The target is a putative amidase domain-containing protein from Eubacteriales, possibly a single domain of it.

Target sequence: MLKTYPYNREKAAVYAKKWAFERNPRYMRFDGIGGDCTSFVSQCLFSGGAVMNYARDVGWYYNSPTDRAAAWSGVPYLYNFLTRNRSVGPFAEQTEADGIETGDLIQLGDAAGRWYHSLFVSGFEGSDPLVTTHTFDAFARPLSSYTFSFVRYLHIIAVRNW

Starting nanobody, numbered sequentially like the target: QVQLVESGGGVVQAGGSLRLSCAASGSSFTIYAMAWYRQAPGNVRRLVAAINVETGGTNYEDSVRGRFTISRDNAENTVSLQMNSLKPEDTAIYYCNVVYARRPSVFLTMSWGQGTQVTVSS

A model of the two together, with the target as the first chain:
Amino acid sequence: MLKTYPYNREKAAVYAKKWAFERNPRYMRFDGIGGDCTSFVSQCLFSGGAVMNYARDVGWYYNSPTDRAAAWSGVPYLYNFLTRNRSVGPFAEQTEADGIETGDLIQLGDAAGRWYHSLFVSGFEGSDPLVTTHTFDAFARPLSSYTFSFVRYLHIIAVRNW
Amino acid sequence: QVQLVESGGGVVQAGGSLRLSCAASGSSFTIYAMAWYRQAPGNVRRLVAAINVETGGTNYEDSVRGRFTISRDNAENTVSLQMNSLKPEDTAIYYCNVVYARRPSVFLTMSWGQGTQVTVSS
């Protein structure tokens, strides 16, 4: 029976703090080839106890630079995985700004409707999320300091494992 | 509560330099990062430079890279921004910012300074 386990938001937040301005050498660097933001937030989720999903084409995993899922490092692919995952690994629901908490994700979109940035929620100032991400590296930067056309909020519900 | 005291703003001619300073004080908190933001009229407050207190890692907006240097003084909880080769487009209110957690939490919040005007005349 597939079981649901809690996502450890504290461990994810500690990971984000440690690697905010650095690159974990266990992972390929995506700076200059599309950006490192989504791989960074995937690493945060993994540190929080999320389990990799090895389904081809639609999974979420990283074994090596040449053996990884699109969802590990791609903004729209991570969204599709998290919001559609009914199997092993982390899963999320799209929510409103007041439905997120530390450990959740935010994604930014441009005027053409391209989703181009993944952000990890490290904390809050009042109702303003403080986000940590790569490319451009940020640590606990207020969301209100960004310029974007669209925004979406992903509340990480839990992790599934067998 | 963390309190911030900023200094060093003013008016300078293009090509000149200014040094901003900010000291954080308070009790029962752990500081994780210090930063400078700026806000020009009609725009949102934007990151200029940040420093991670634990790792020493720094981050700069592209338009200031190579001209501005953020540093943390050995006195701790004090951050400076050395601004060289100033341009009229650097004119803004500059805000000191500290990212912290109230112990024993690791979830973050922040405090802002009151802001200091920097004006670069041509």

Every structure and every gain or loss in binding described here is a computational prediction, and none has been checked by experiment.

Q: What does F107M do in the nanobody's CDR3?

A: It is predicted to be beneficial. F107 lies against target R9, E10 and T102, whereas methionine only grazes T102. Binder V106 also loses target E10, binder L108 its backbone hydrogen bond to target S122, and binder W112 its hydrogen bond to target E125. These losses do not explain the gain, though the ring is evidently dispensable. This design becomes the reference, the best so far and the base for further mutations.

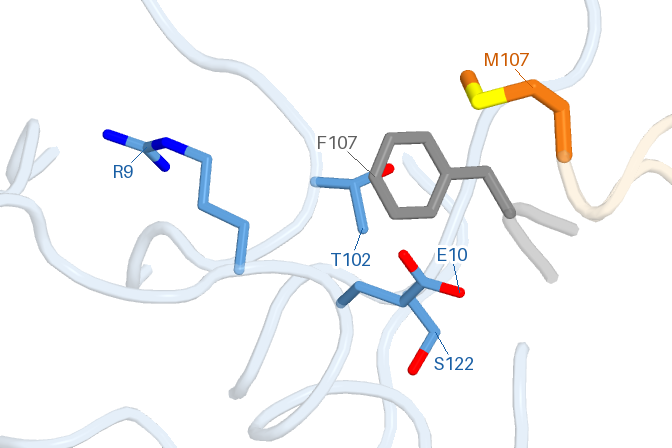
F107M near target R9, E10, T102 and S122, with the old side chain in gray, the new one in orange and target residues in blue. Throughout, dashed lines are the polar contacts of just the one model drawn; a bond that most other predictions lack is treated as absent in the text.

Q: How does L108F, at the next CDR3 position, compare?

A: The calculation strongly disfavors it. In the reference, L108 rests against target S122 and F139, and its backbone hydrogen-bonds to that of target F124. With phenylalanine, no reliable binding arrangement emerges, so there are no new contacts to explain the result. L108 stays.

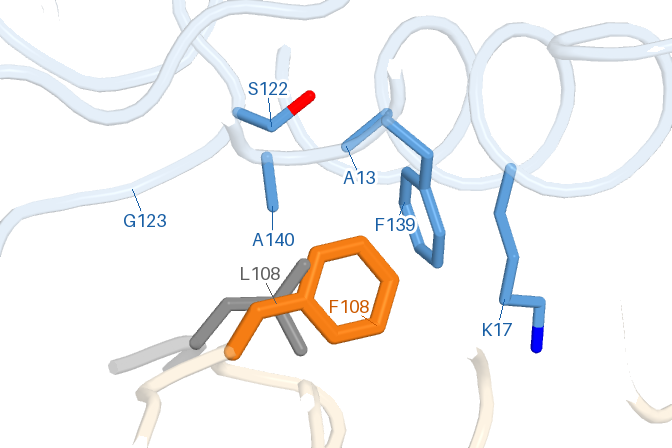
L108F with target A13, K17, S122, G123, F139 and A140.

Q: What comes of N59D in CDR2?

A: It underperforms badly in silico. N59 contacts target F21 and D137 and hydrogen-bonds to the D137 backbone. Aspartate has nearly the same shape but carries a negative charge. The complex cannot be modelled with confidence, leaving the cause open, and the reference is unchanged.

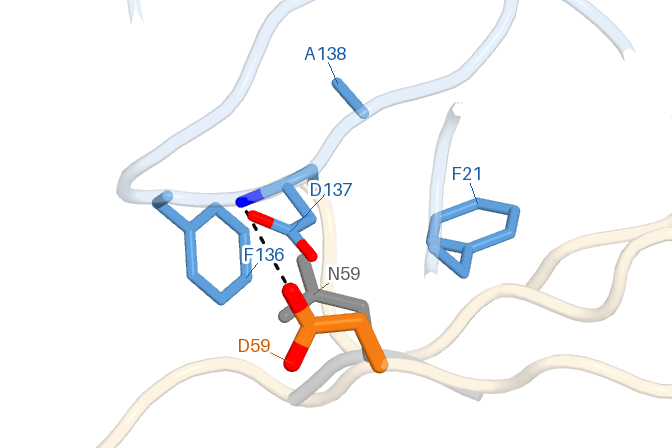
N59D with target F21, F136, D137 and A138.

Q: And N59H, at the same position?

A: This is predicted to be strongly deleterious. The larger imidazole ring may fit poorly where asparagine meets target F21 and the D137 backbone, but there is no trustworthy model to show it. N59 is kept.

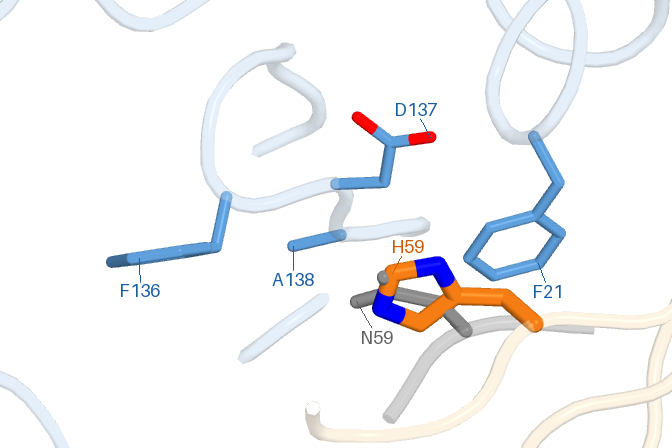
N59H with target F21, F136, D137 and A138.

Q: What happens when A33R, N59H and L108Q are combined?

A: The design falls far below the reference in silico. A33R puts a long, charged side chain in CDR1, where alanine touches target F139. L108Q makes another neighbor of F139 polar, and N59H alters the contact with target F21 and D137. The binder's placement is uncertain. Because N59H is strongly disfavored by itself, the other mutations cannot be judged, and none is retained.

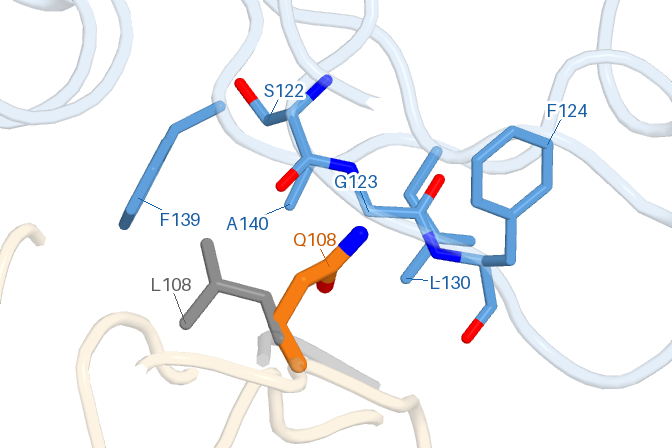
L108Q, laid onto the earlier design's pose, with target S122, G123, F124, L130, F139 and A140.

Q: How do G57N, N59F and M110W fare together?

A: They are heavily disfavored by the calculation. Beforehand, G57 in CDR2 just brushes target F21, N59 hydrogen-bonds to the target D137 backbone, and M110 in CDR3 sits against target E125, L130 and P142. Every replacement adds bulk, and phenylalanine has no side-chain group for that bond. With no dependable model of the complex, the blame cannot be assigned, and the reference stands.

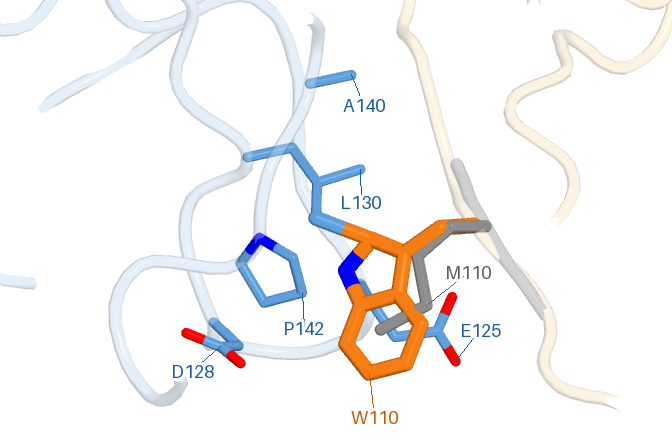
M110W with target E125, D128, L130, A140 and P142.

Q: What is the effect of L108V?

A: It underperforms in silico. Valine still touches target S122 but gives up target F139 and the backbone hydrogen bond to target F124. Elsewhere, binder L47 and N59 gain target F136, and binder V99 gains target F139. Binder D62 loses F136, and binder N52 loses a hydrogen bond to the target K17 backbone. Valine is probably too short to span this site, and leucine remains.

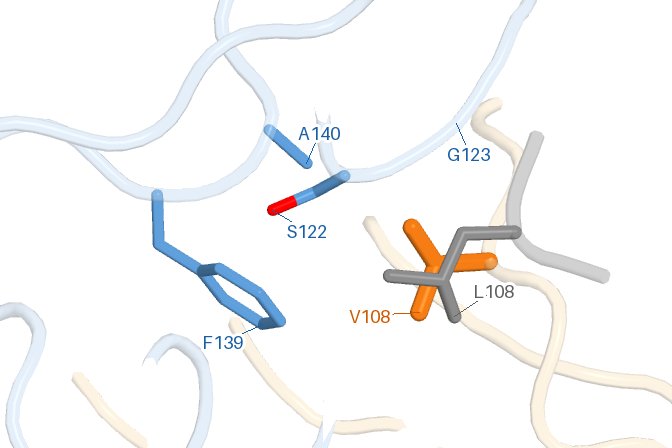
L108V with target S122, G123, F139 and A140.

Q: What about N59D, L108F and M110L in one design?

A: The combination outperforms the reference by a wide margin in silico, although N59D and L108F are each strongly disfavored alone. F108 lacks the backbone bond to target F124 but keeps target S122 and F139 and extends to L130 and A140, a largely nonpolar surface that suits an aromatic ring. D59 keeps the hydrogen bond to the target D137 backbone and trades target F21 for F136, while bringing its charge close to the like charge of D137. L110 meets target E125, L130 and P142, as methionine does.

Binder L47 gains target F136, binder V99 gains target F139, and binder T55 forms a hydrogen bond to target E22. The contacts of binder A33 with F139 and binder D62 with F136 fade, as does the bond from binder N52 to target K17.

One possibility is that the shorter leucine at 110 makes room for the ring at 108, since both touch target L130. This design cannot separate the contributions, and all three mutations pass into the new reference.

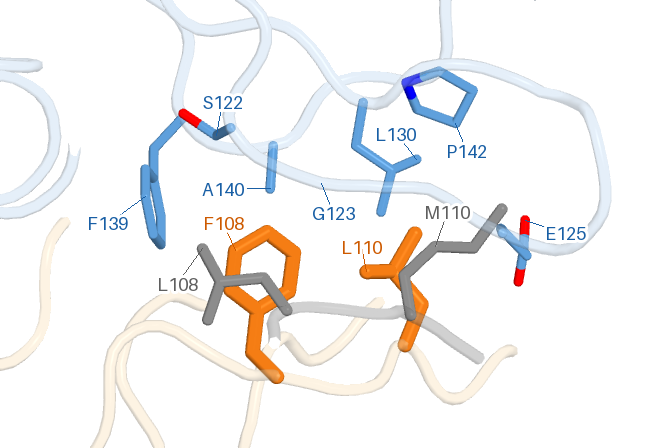
L108F and M110L with target S122, G123, E125, L130, F139, A140 and P142.

Q: How does the calculation treat A33N in CDR1?

A: It favors the mutation. Alanine now makes only marginal contact with target F139, while asparagine settles against it. A modestly longer side chain plausibly closes a gap beside the ring. Binder T55 loses its hydrogen bond to target E22, yet the design still comes out ahead and becomes the reference.

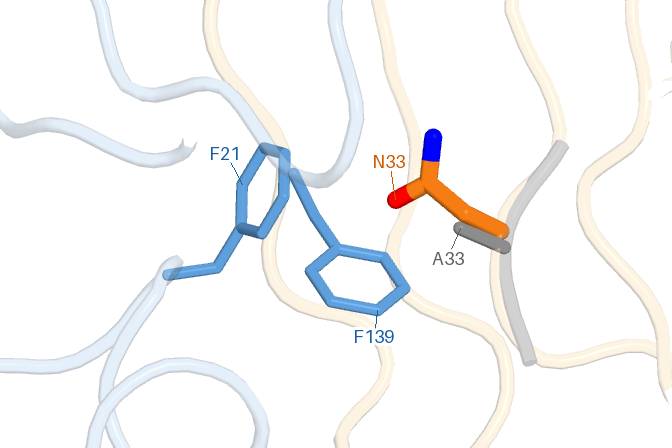
A33N with target F21 and F139.

Q: What does T55S do in CDR2?

A: It is predicted to be neutral. Threonine and serine both lie against target E22, suggesting that threonine's extra methyl group contributes little. The reference keeps T55.

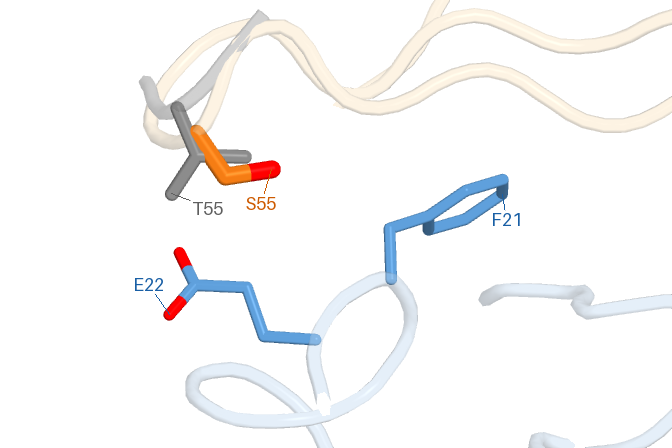
T55S with target F21 and E22.

Q: What follows from S105A in CDR3?

A: The design performs about as well as the reference in silico. Serine only skims target K17, and alanine makes no lasting contact with the target. Binder L110 picks up target P142 without an evident benefit. The serine hydroxyl appears to matter little, and the mutation is not adopted.

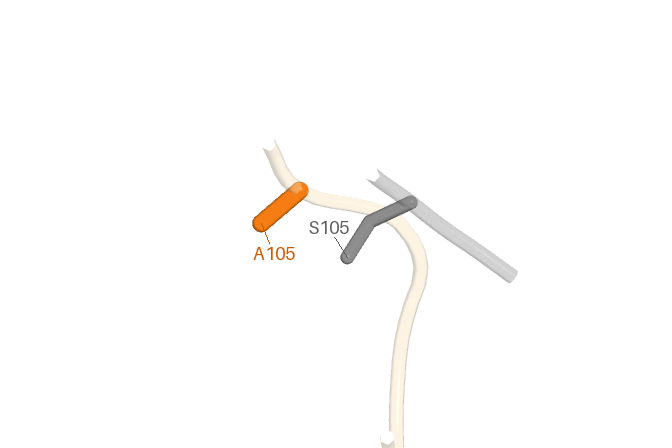
S105A, with no target residue close enough to be drawn.

Q: How does T58I in CDR2 turn out?

A: The calculation neither favors nor disfavors it. Both threonine and isoleucine have only a glancing contact with target F21, so the added nonpolar bulk seems to find nothing more to cover. T58 stays.

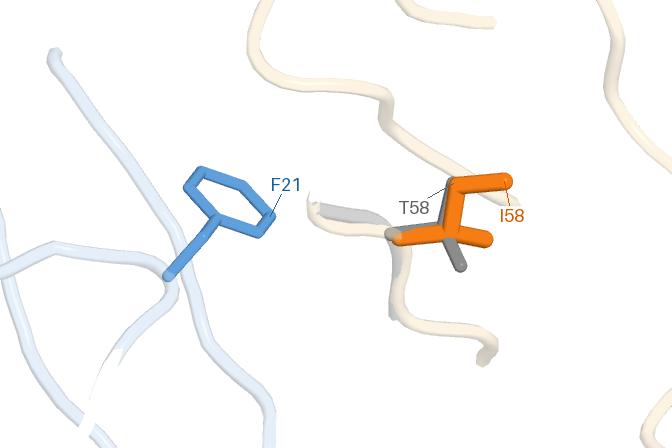
T58I with target F21.

Q: What happens with D59N, which restores the starting residue?

A: It is predicted to be strongly deleterious. In this reference D59 touches target F21, F136 and D137 and hydrogen-bonds to the D137 backbone. Asparagine does all of this and also removes the like-charge pairing with D137, so the contacts do not explain the drop. The comparison does isolate position 59: aspartate is strongly preferred in this setting, the reverse of the result before positions 33, 108 and 110 changed. D59 is retained.

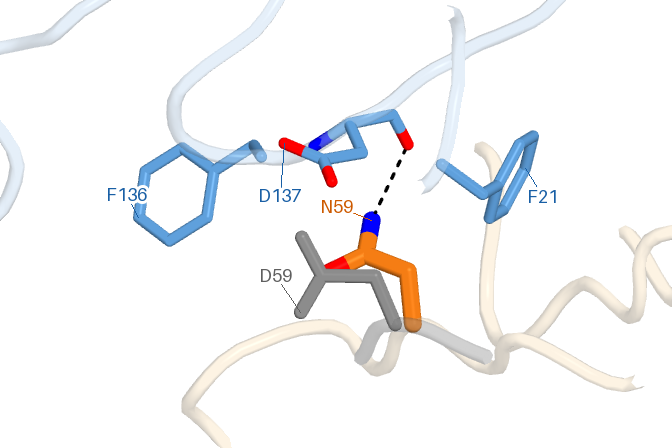
D59N with target F21, F136 and D137.

Q: What does L110I do in CDR3?

A: It is on a par with the reference in silico. Isoleucine contacts target E125 and L130 just as leucine does. The site seems to accept either branching pattern in a nonpolar side chain of this size, and leucine is kept.

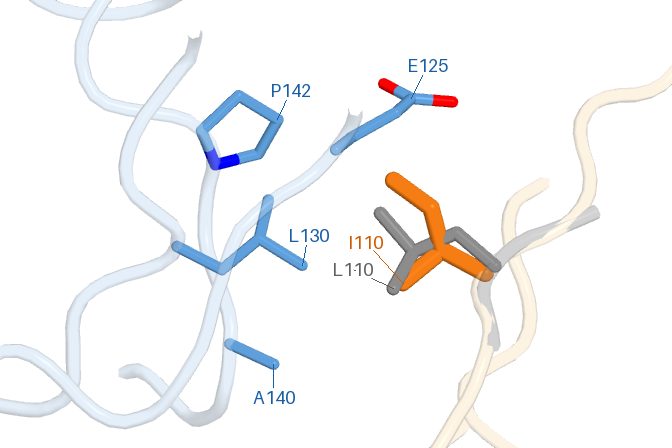
L110I with target E125, L130, A140 and P142.

Q: And L110E?

A: The calculation disfavors it sharply. Leucine lies against target E125 and L130, while the glutamate design yields no credible bound structure. A carboxylate here would probably be repelled by E125 and poorly solvated beside L130, which fits the tolerance for leucine and isoleucine. The reference is unchanged.

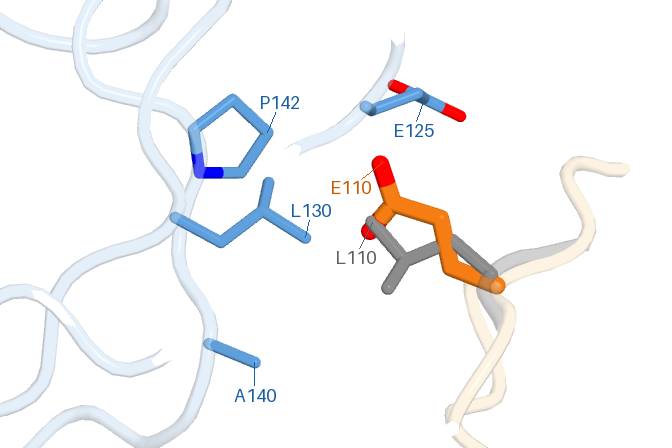
L110E, laid onto the earlier design's pose, with target E125, L130, A140 and P142.

Q: What is the result of S105T?

A: It is predicted to be neutral. The faint contact between serine and target K17 disappears, and threonine forms no stable contact in its place. As with alanine, the side chain seems to lie outside the working interface. S105 remains.

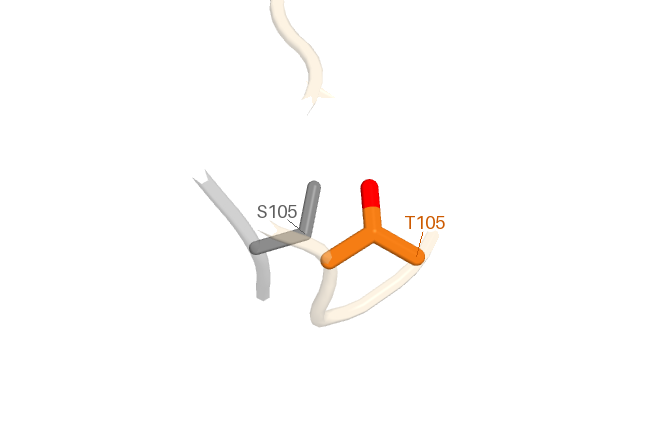
S105T, with no target residue close enough to be drawn.

Q: Which design is best overall?

A: It is the one carrying A33N, N59D, F107M, L108F and M110L. It far outperforms the starting nanobody in silico, and its interface is modelled with confidence.

Final sequence: QVQLVESGGGVVQAGGSLRLSCAASGSSFTIYNMAWYRQAPGNVRRLVAAINVETGGTDYEDSVRGRFTISRDNAENTVSLQMNSLKPEDTAIYYCNVVYARRPSVMFTLSWGQGTQVTVSS

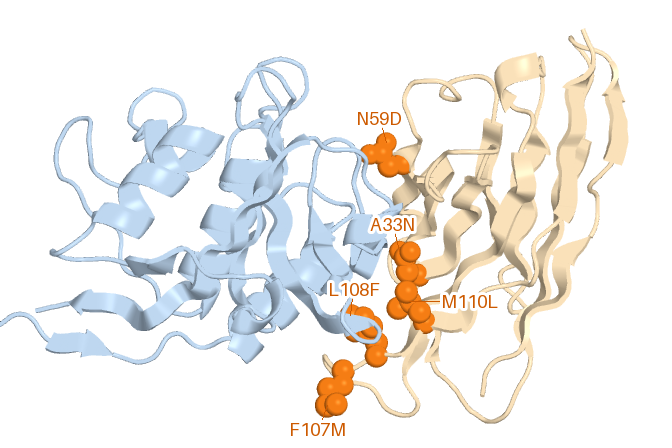
The whole final complex, with the target in pale blue, the binder in pale orange and the side chains that differ from the start as orange spheres.

Q: What does this target want from a binder?

A: The predictions favor close coverage of target F139 and the neighboring strand surface. Binder Y32, N33, V99 and F108 surround F139, and F108 also reaches target S122, L130 and A140. Asparagine is preferred to alanine at binder position 33. The aromatic ring at 108 is favored when it arrives with D59 and L110, but not alone. Binder position 110 suits a medium-sized nonpolar side chain, leucine or isoleucine, against target E125 and L130.

A second patch, target F21, F136 and D137, is covered by binder L47, A50, N52, D59 and E61. In the final setting the predictions strongly favor aspartate at 59, despite the nearby acidic D137. The framework also takes part, with binder Y37 against target R141, P142 and S145, and binder W112 hydrogen-bonding to target E125, although neither is varied here.

At the margins, methionine is preferred to phenylalanine at binder position 107, while the substitutions tried at 55, 58 and 105 make little difference. The calculations argue against glutamate at 110 and, in the backgrounds tried, valine at 108 and histidine at 59. They also argue against discarding a mutation on its solo result, since two that are strongly disfavored alone belong to the best predicted design.